Nanobody replacements against a RelE family toxin

The surface covered by this nanobody lay toward the N-terminal end of its target, a type II toxin-antitoxin system RelE family toxin from Enterobacterales. It took in a short strand, the loop after it and the neighbouring helices. None of the binders was made or assayed, so every structure and outcome here was computed rather than measured.

Target sequence: MLNTIVTTPRFERKIDLLDNRLSHLFIEKLKKLETDNLSSIFEQSEKLNGFSETHLWITRISNDYRLIFRIADKNEIELIDIVSRHVLSKFGKERK

Starting nanobody: QVQLQESGGGLVQAGGSLRLSCATSTHIDIYSRLAWFRQAPGKEREFVAVLRTFEDTTDYANSVKNRFTISRDNAKNTVYLQMNSLKPEDTAVYYCAATLRTSYDYSPSAFYNWGQGTQVTVSS

Predicted starting complex, target first:
Amino acid sequence: MLNTIVTTPRFERKIDLLDNRLSHLFIEKLKKLETDNLSSIFEQSEKLNGFSETHLWITRISNDYRLIFRIADKNEIELIDIVSRHVLSKFGKERK
Amino acid sequence: QVQLQESGGGLVQAGGSLRLSCATSTHIDIYSRLAWFRQAPGKEREFVAVLRTFEDTTDYANSVKNRFTISRDNAKNTVYLQMNSLKPEDTAVYYCAATLRTSYDYSPSAFYNWGQGTQVTVSS
């Protein structure tokens, strides 16, 4: 079963910031998101709880980087952002 | 922002061949779709060919099927369009395009990264 990857122009501009190693890991993650069933995807992800956004998920790309995504429509995976773990930790303190 | 730059356009006689190249500023396999579009004078930009990088498959507009071949060289971060058996109707500006989206909608609006284009002119 294939999931459809959905993006925005803003998200696609961020990929210029990825070094070669991070780019490779990101591509492998996207291929898994496209091919895995939703149960498998959620097992490898954490739900991001926030008042202004619901149904956001975080999954690991590398030791230092995370991908924020949501399930939009049936089998549509919308890529929201790529963030460093350190930035996410600072942001998360205010939300917990 | 990724930069796409087309080259290889020019003037060619009908029945001839031409190879277009599109160099990218980043790894081309990061984009799930790499495509060529074209725009003839007075017409809308139209789909020519797509390479689906995750699936390693291709698709073509009916008007170019069996005459054009899209390919890539990952080591050179370059996408190619081999155009054989050219016709005057193939005269257009050819654009390289790329996106992370994996939709099967090959309209221009489905692509977020574009080159500036290269002119191909096929004389009678």

Residues are numbered sequentially along each chain, not by an antibody scheme. At the start, the binder's CDR3 loop ran along the target from Ile5 to Glu12, CDR1 lay against Ile15, Asn20, Phe26 and Ile27, and CDR2 sat near Leu30, Lys31 and Glu34. Each design made several replacements in the running best, initially this starting nanobody. Replacements always refer to binder residues.

1. Tyr104→Pro, Tyr112→Leu and Asn113→Asp, all in CDR3, were predicted to weaken binding greatly. Tyr112 had rested on the target's Thr8, Pro9 and Glu12, and Asn113 had hydrogen-bonded to Glu12, while Tyr104 had no lasting contact. The variant could not be placed reliably, so its contacts were unknown. Aspartate beside a glutamate may have brought repulsion, and proline may have distorted the loop.

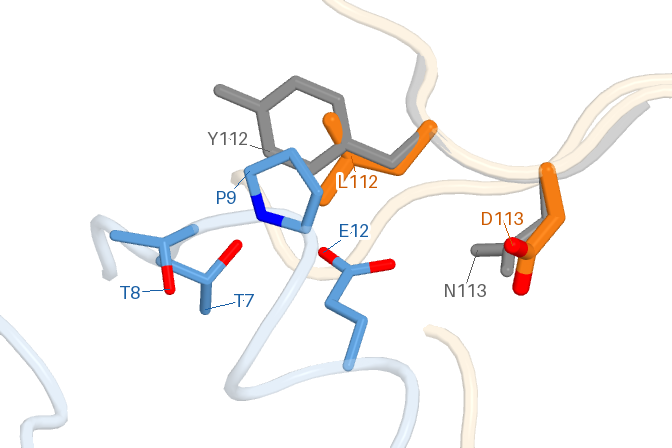
Tyr112→Leu and Asn113→Asp laid onto the earlier pose near Thr8, Pro9 and Glu12, with old side chains gray, new ones orange and target residues blue. Dashes in these pictures mark polar contacts in a single prediction; the description keeps to bonds found in a majority of the models.

2. With Glu55→Leu, Ala98→Ser and Leu100→Val, predicted affinity decreased sharply, and no dependable pose emerged. Glu55 had sat near the like charge of the target's Glu34, and Ala98 had only grazed Glu12. Leu100 had nestled among the target's Thr7, Phe11, Glu12, Ile15 and Phe26, with its backbone hydrogen-bonded to Glu12. The shorter valine perhaps filled that largely hydrophobic site poorly.

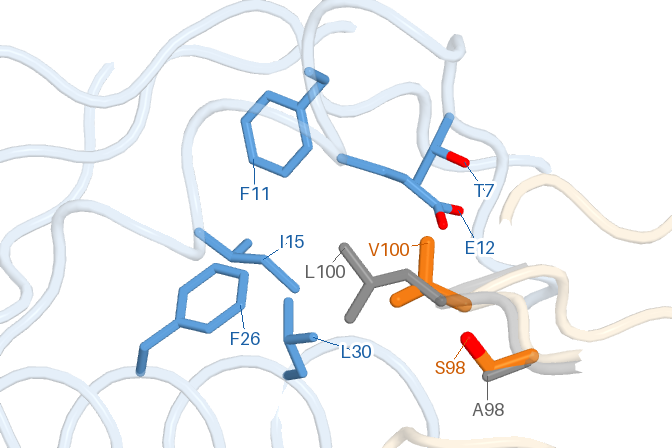
Leu100→Val and Ala98→Ser on the earlier pose, with the target's Phe11, Glu12, Ile15 and Phe26.

3. The design carrying Tyr31→Phe, Phe54→Leu and Glu55→Gly was predicted to bind more tightly and became the running best. In CDR1, Phe31 lay against the target's Ile15, as the tyrosine had. In CDR2, Leu54 leaned on Glu34, whereas the phenylalanine had covered Leu30 and Lys31. Gly55 made no lasting contact, but the acid near Glu34 was gone, and the binder's Arg52 now formed a salt bridge to that residue. Relief of charge repulsion was a plausible contributor, though no replacement was isolated. Elsewhere, the binder's His27 shifted its packing from Asn20 to His24, and Leu100 lost touch with Thr7 and Phe11.

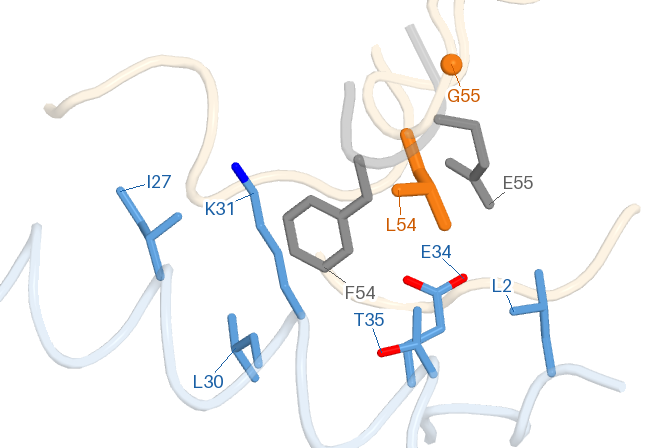
Phe54→Leu and Glu55→Gly beside the target's Leu30, Lys31 and Glu34.

4. Computed binding went down steeply with Asp29→Ser, Leu100→Thr and Tyr112→Asp. Asp29 had touched the target's Ile27, Leu100 had met Glu12, Ile15 and Phe26, and Tyr112 had covered Thr8, Pro9 and Glu12. The new arrangement was uncertain, but small polar groups were probably poor substitutes for the leucine and the ring, particularly an acid so near Glu12.

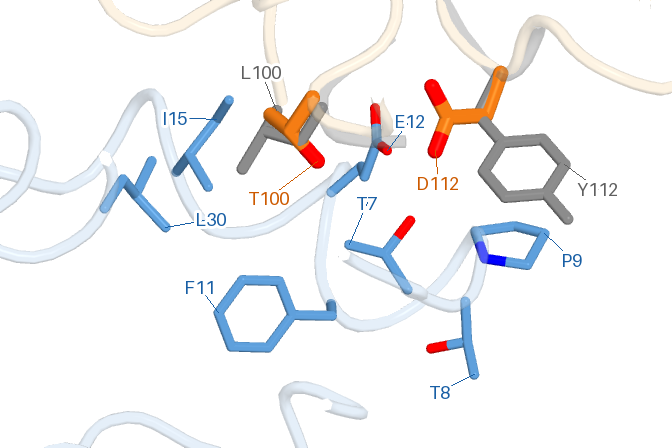
Leu100→Thr and Tyr112→Asp overlaid on the earlier pose, near the target's Pro9, Glu12 and Ile15.

5. Thr99→Tyr, Arg101→Thr and Thr102→Leu were predicted to destabilize the complex severely, leaving its geometry unresolved. Thr99 had hydrogen-bonded to the target's Glu12, and Arg101 had only brushed the surface. Thr102 had packed against the target's Ile5 and bonded to its backbone through both main chain and side chain. Leucine has no hydroxyl to offer there, and tyrosine may have been too long for position 99.

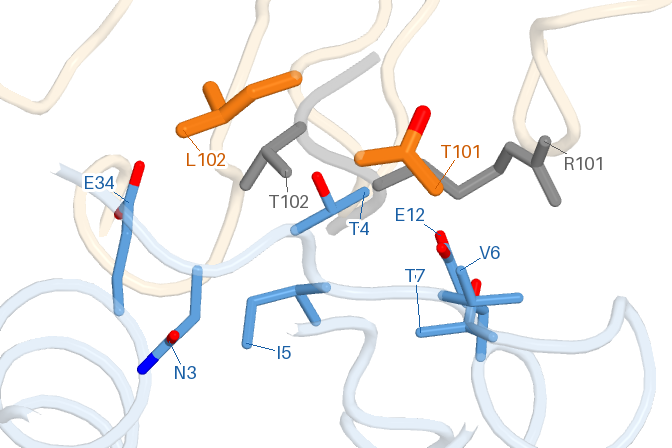
Thr102→Leu and Arg101→Thr set on the earlier pose, along the target's Ile5, Val6 and Thr7.

6. Arg52→Glu, Arg101→Tyr and Tyr112→Lys left predicted affinity about the same, and the running best stood. The binder, however, took a different pose. Glu52 had no stable partner, where arginine had paired with the target's Glu34. Tyr101 lay against the target's Glu53, Arg70 and Ile80 and hydrogen-bonded to Arg70. Lys112 had left the Pro9 area to touch Glu53 and make a backbone hydrogen bond with the target's Ser52. The even result therefore said little about whether the original site tolerated these residues.

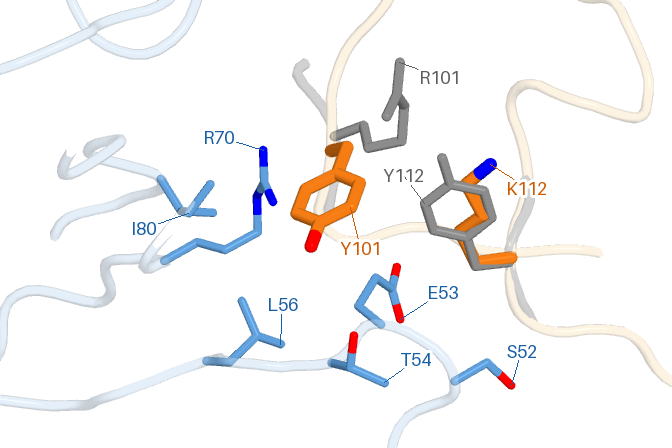
Arg101→Tyr and Tyr112→Lys with the old binder laid onto the new pose, near the target's Ser52, Glu53, Arg70 and Ile80.

7. A large decrease in predicted affinity followed Thr99→Val, Tyr112→Arg and Asn113→Val. The valines removed the side-chain groups through which Thr99 and Asn113 had hydrogen-bonded to the target's Glu12, and the arginine displaced the ring over Pro9. No trustworthy structure resulted. Valine is nearly threonine's shape, so the missing hydroxyl was one suspect, and a nearby positive charge apparently did not compensate.

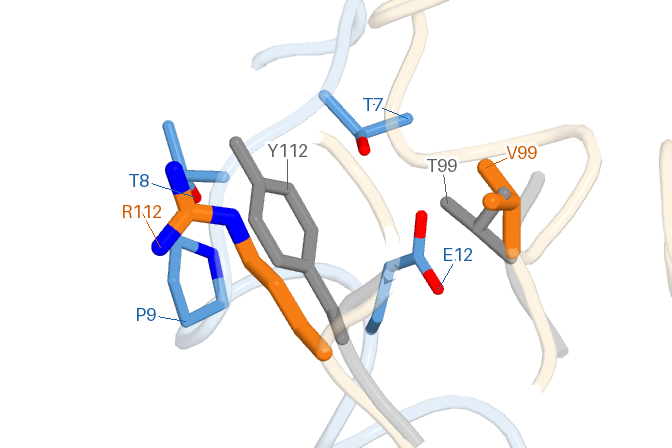
Tyr112→Arg and Thr99→Val superposed on the earlier pose, by the target's Thr8, Pro9 and Glu12.

8. Arg52→Pro, Leu54→Phe and Thr99→Ser gave a design predicted to bind far more weakly, with no clear placement. Arg52 and Leu54 had both engaged the target's Glu34, and Thr99 had bonded to Glu12. Phenylalanine at 54 had been compatible with the starting pose, and serine kept a hydroxyl, so suspicion fell partly on proline, which cannot form a salt bridge and may have bent CDR2.

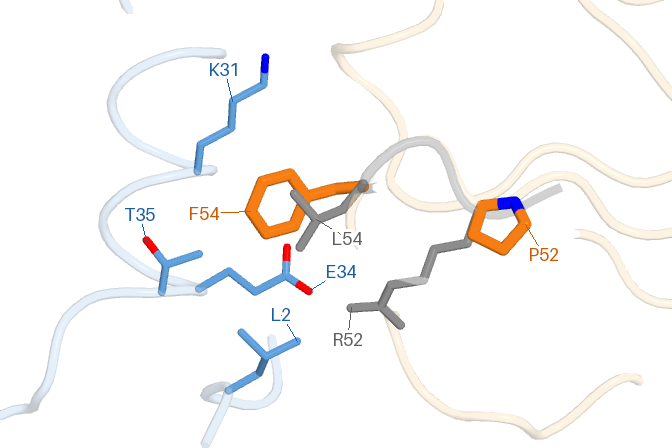
Leu54→Phe and Arg52→Pro on the earlier pose, facing the target's Lys31, Glu34 and Thr35.

9. Together, His27→Phe, Thr102→Phe and Tyr112→Arg were predicted to weaken binding substantially. His27 had rested against the target's His24 and Ile27, Thr102 against Ile5, and Tyr112 against Thr8, Pro9 and Glu12. What took the place of these contacts could not be determined. A bulky ring at 102 may have kept the binder's backbone from approaching the target's strand.

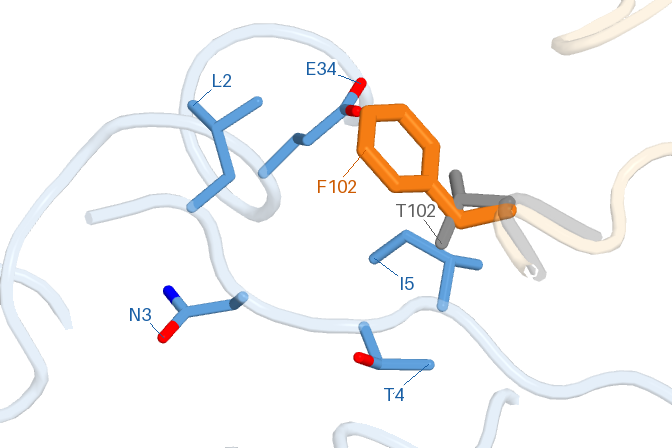
Thr102→Phe laid onto the earlier pose beside the target's Asn3, Thr4 and Ile5.

10. For Thr99→Ser, Thr102→Asn and Tyr112→His, computed binding went down by a wide margin, and the pose was doubtful. All three new side chains could form hydrogen bonds, so polarity alone seemed insufficient. Asparagine may not have matched threonine's geometry at the backbone of the target's Ile5, serine may have been held less firmly toward Glu12, and histidine offered a smaller, more polar ring to Pro9.

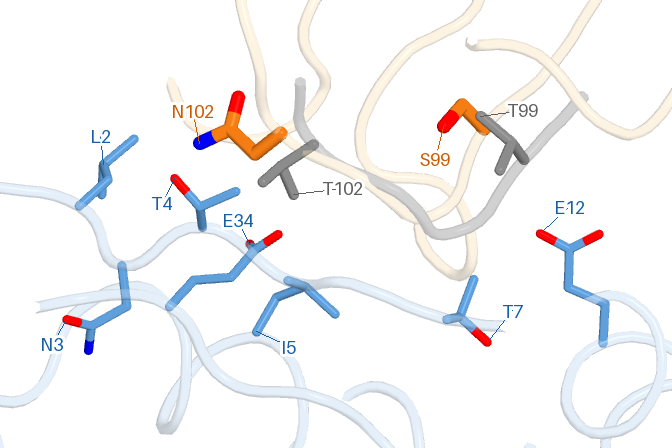
Thr102→Asn and Thr99→Ser with the target's Ile5, Thr7 and Glu12.

11. Phe31→Ile, Leu54→Ile and Leu100→Phe were predicted to destabilize the complex strongly. Phe31 had contacted the target's Ile15, Leu54 had met Glu34, and Leu100 had sat among Glu12, Ile15 and Phe26. Every position stayed hydrophobic, yet no convincing pose was found. Shape probably mattered, since isoleucine branches closer to the backbone and phenylalanine needs more room than leucine.

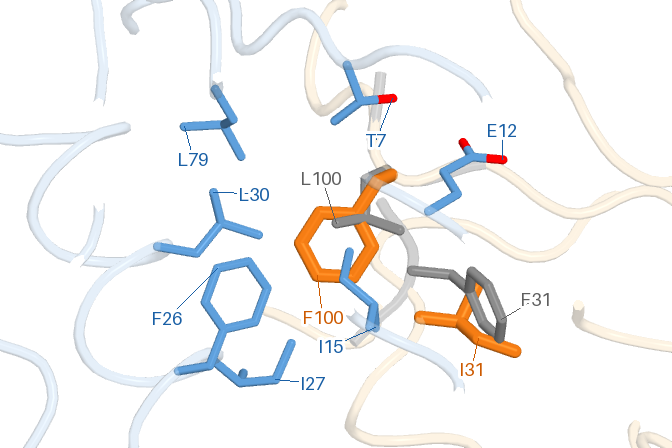
Leu100→Phe and Phe31→Ile near the target's Ile15, Phe26 and Ile27.

12. Predicted affinity decreased heavily with Asp29→Ser, Phe31→Ile and Tyr112→Leu. The original residues had lain against the target's Ile27, Ile15 and the Thr8, Pro9 and Glu12 patch, respectively, and the variant had no reliable structure. Flat rings often stack well on proline, which leucine might not have reproduced, but the CDR1 replacements could equally have been responsible.

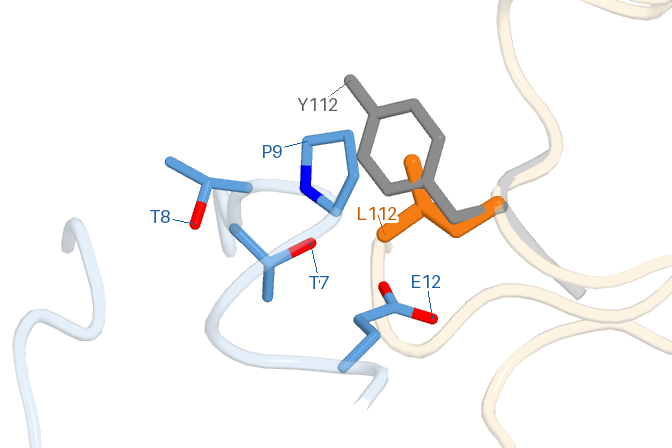
Tyr112→Leu overlaid on the earlier pose above the target's Thr8, Pro9 and Glu12.

13. The combination of Leu54→Tyr, Leu100→Asn and Asn113→Asp was predicted to bind much more weakly and could not be positioned with confidence. Leu54 had touched the target's Glu34. Asparagine at 100 was close to leucine in size, but would have brought a polar amide to Ile15 and Phe26. Aspartate at 113 would have turned a hydrogen-bond donor for Glu12 into a like charge.

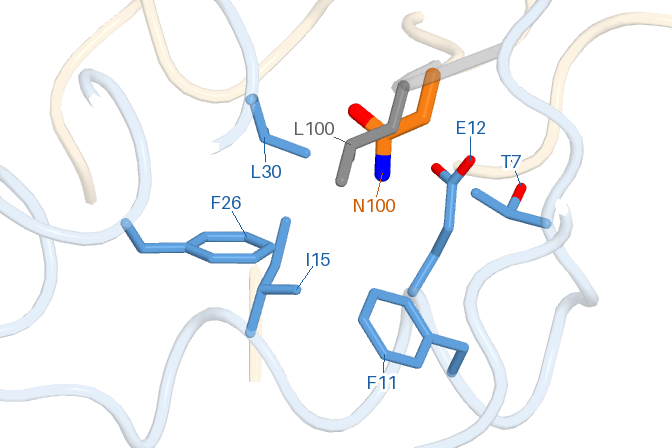
Leu100→Asn on the earlier pose, among the target's Phe11, Glu12, Ile15 and Phe26.

14. Leu54→Tyr, Thr99→His and Tyr112→Ser sent computed binding far down, with the arrangement left unclear. Tyrosine added bulk where leucine had met the target's Glu34. The other two replacements may have disturbed the fit around Glu12, as histidine was much larger than the threonine bonded there and serine was probably too small to cover Thr8 and Pro9.

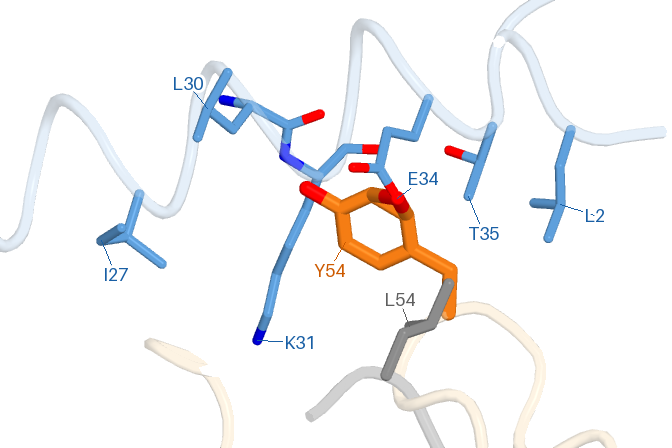
Leu54→Tyr beside the target's Leu30, Lys31, Glu34 and Thr35.

15. With Arg52→Leu, Leu100→Tyr and Arg101→Phe, the complex was predicted to be destabilized considerably. Leucine could not keep Arg52's salt bridge to the target's Glu34, while Arg101 had only skimmed Ile5, Val6, Thr7 and Glu12. The model gave no firm pose, but adjacent rings at 100 and 101 could have crowded CDR3 away from the surface.

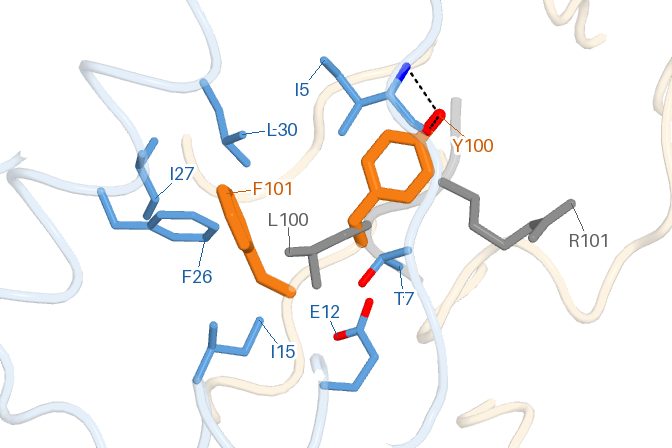
Leu100→Tyr and Arg101→Phe with the target's Ile5, Thr7, Glu12, Ile15 and Phe26.

16. Asp29→Val, Thr99→Asn and Leu100→His were predicted to weaken binding drastically, and the binder's placement was uncertain. Asp29 had lain against the target's Ile27, while Thr99 and the backbone of Leu100 had both bonded to Glu12. A longer side chain at 99 and a polar ring next to Ile15 and Phe26 may have shifted this short stretch out of position.

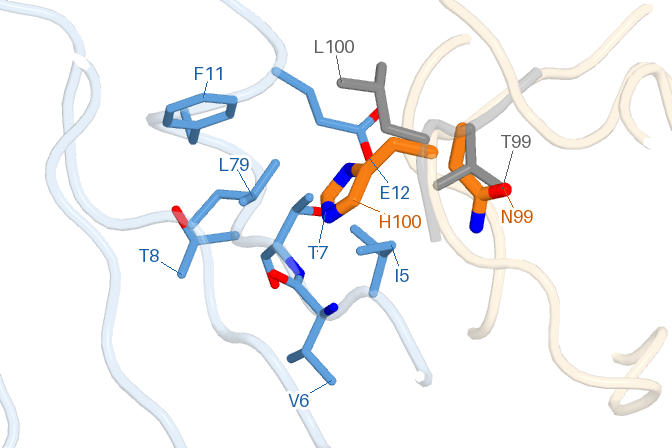
Leu100→His and Thr99→Asn superposed on the earlier pose, near the target's Thr7, Phe11 and Glu12.

17. Predicted affinity increased with Arg101→Ser, Thr102→Ser and Tyr112→Phe, and this design became the running best. Ser101 hydrogen-bonded to the backbone of the target's Ile5, where arginine had made only glancing contact. Ser102 kept threonine's hydrogen bonds to that backbone, though not its packing. Phe112 still covered Thr8, Pro9 and Glu12, suggesting that the tyrosine hydroxyl was dispensable. The binder's Leu54 also reached the target's Leu2 and Leu100 regained Phe11, while Gln1 stopped packing against Arg13 and the Arg52 salt bridge disappeared. Small hydroxyl side chains may have let CDR3 settle along the strand, but the gain belonged to the three replacements together.

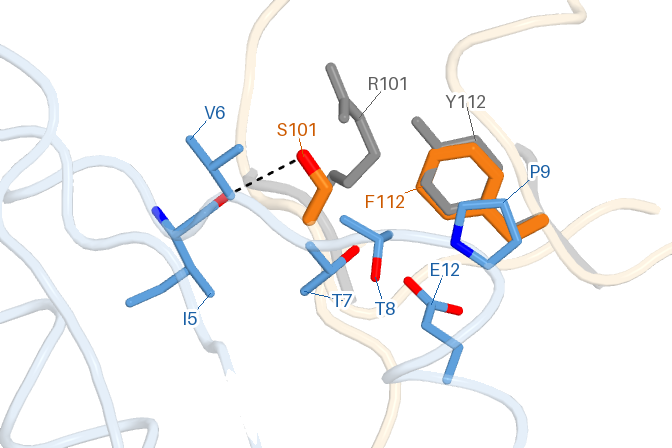
Tyr112→Phe and Arg101→Ser with the target's Ile5, Thr8, Pro9 and Glu12.

18. Leu54→Ile, Leu100→Trp and Ser103→Glu produced a design predicted to bind far more weakly, without a credible pose. Leu54 had contacted the target's Leu2, Glu34 and Thr35, and Ser103 had lightly touched Thr4 and Ile5. Tryptophan was probably too large for the space Leu100 had occupied among Phe11, Glu12, Ile15 and Phe26, although the other replacements may have contributed.

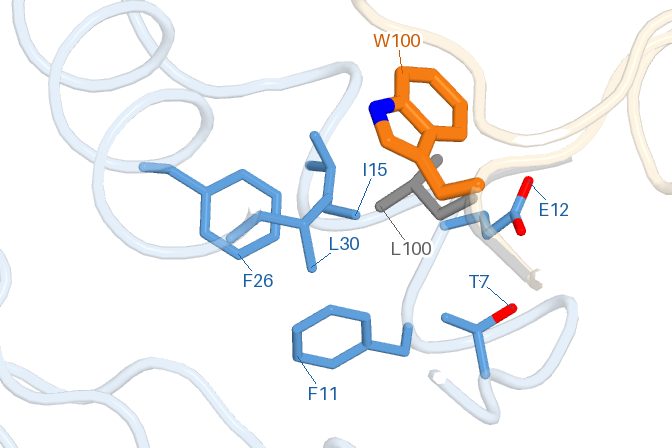
Leu100→Trp among the target's Phe11, Glu12, Ile15 and Phe26.

The best overall was design 17, which had a confidently modelled interface and was predicted to bind far more tightly than the start. It carried Tyr31→Phe, Phe54→Leu and Glu55→Gly from design 3, plus Arg101→Ser, Thr102→Ser and Tyr112→Phe.

Final nanobody: QVQLQESGGGLVQAGGSLRLSCATSTHIDIFSRLAWFRQAPGKEREFVAVLRTLGDTTDYANSVKNRFTISRDNAKNTVYLQMNSLKPEDTAVYYCAATLSSSYDYSPSAFFNWGQGTQVTVSS

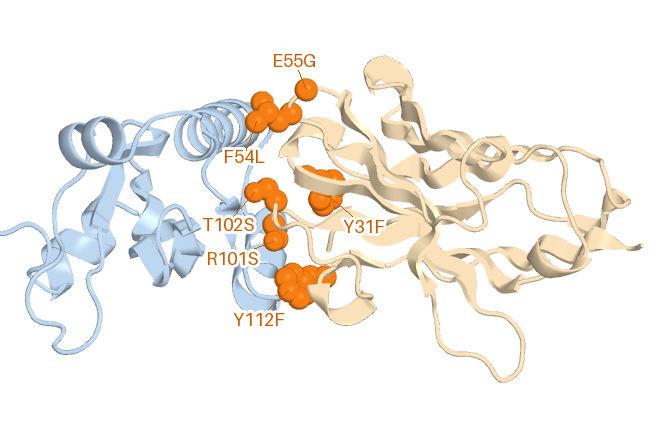
The whole final complex, with the target pale blue, the binder pale orange and side chains that differ from the start shown as orange spheres.

The predictions favored a binder anchored through CDR3, although no position was tested alone. Leucine at 100 suited the hydrophobic site formed by the target's Phe11, Ile15 and Phe26, and every design with a smaller, polar or aromatic substitute fared far worse. The target's Glu12 was best served by hydrogen bonds from Thr99, Asn113 and the backbone at 100. Small hydroxyl side chains at 101 and 102 suited the backbone of the target's Ile5, and a phenylalanine or tyrosine ring at 112 suited Thr8 and Pro9.

Around that core, the favored design kept its N-terminal backbone bonded to the target's Asp16, His27 bonded to Asn20 and His24, Asp29 against Ile27, and Ile30 against Ile15, Phe26 and Ile27. It had leucine at 54 beside Leu2, Glu34 and Thr35, and glycine at 55, and it managed without the Arg52 salt bridge. The predictions argued against acids facing the target's Glu12 or Glu34, extra bulk at binder positions 99, 100 and 102, and giving up the six-membered ring at 112.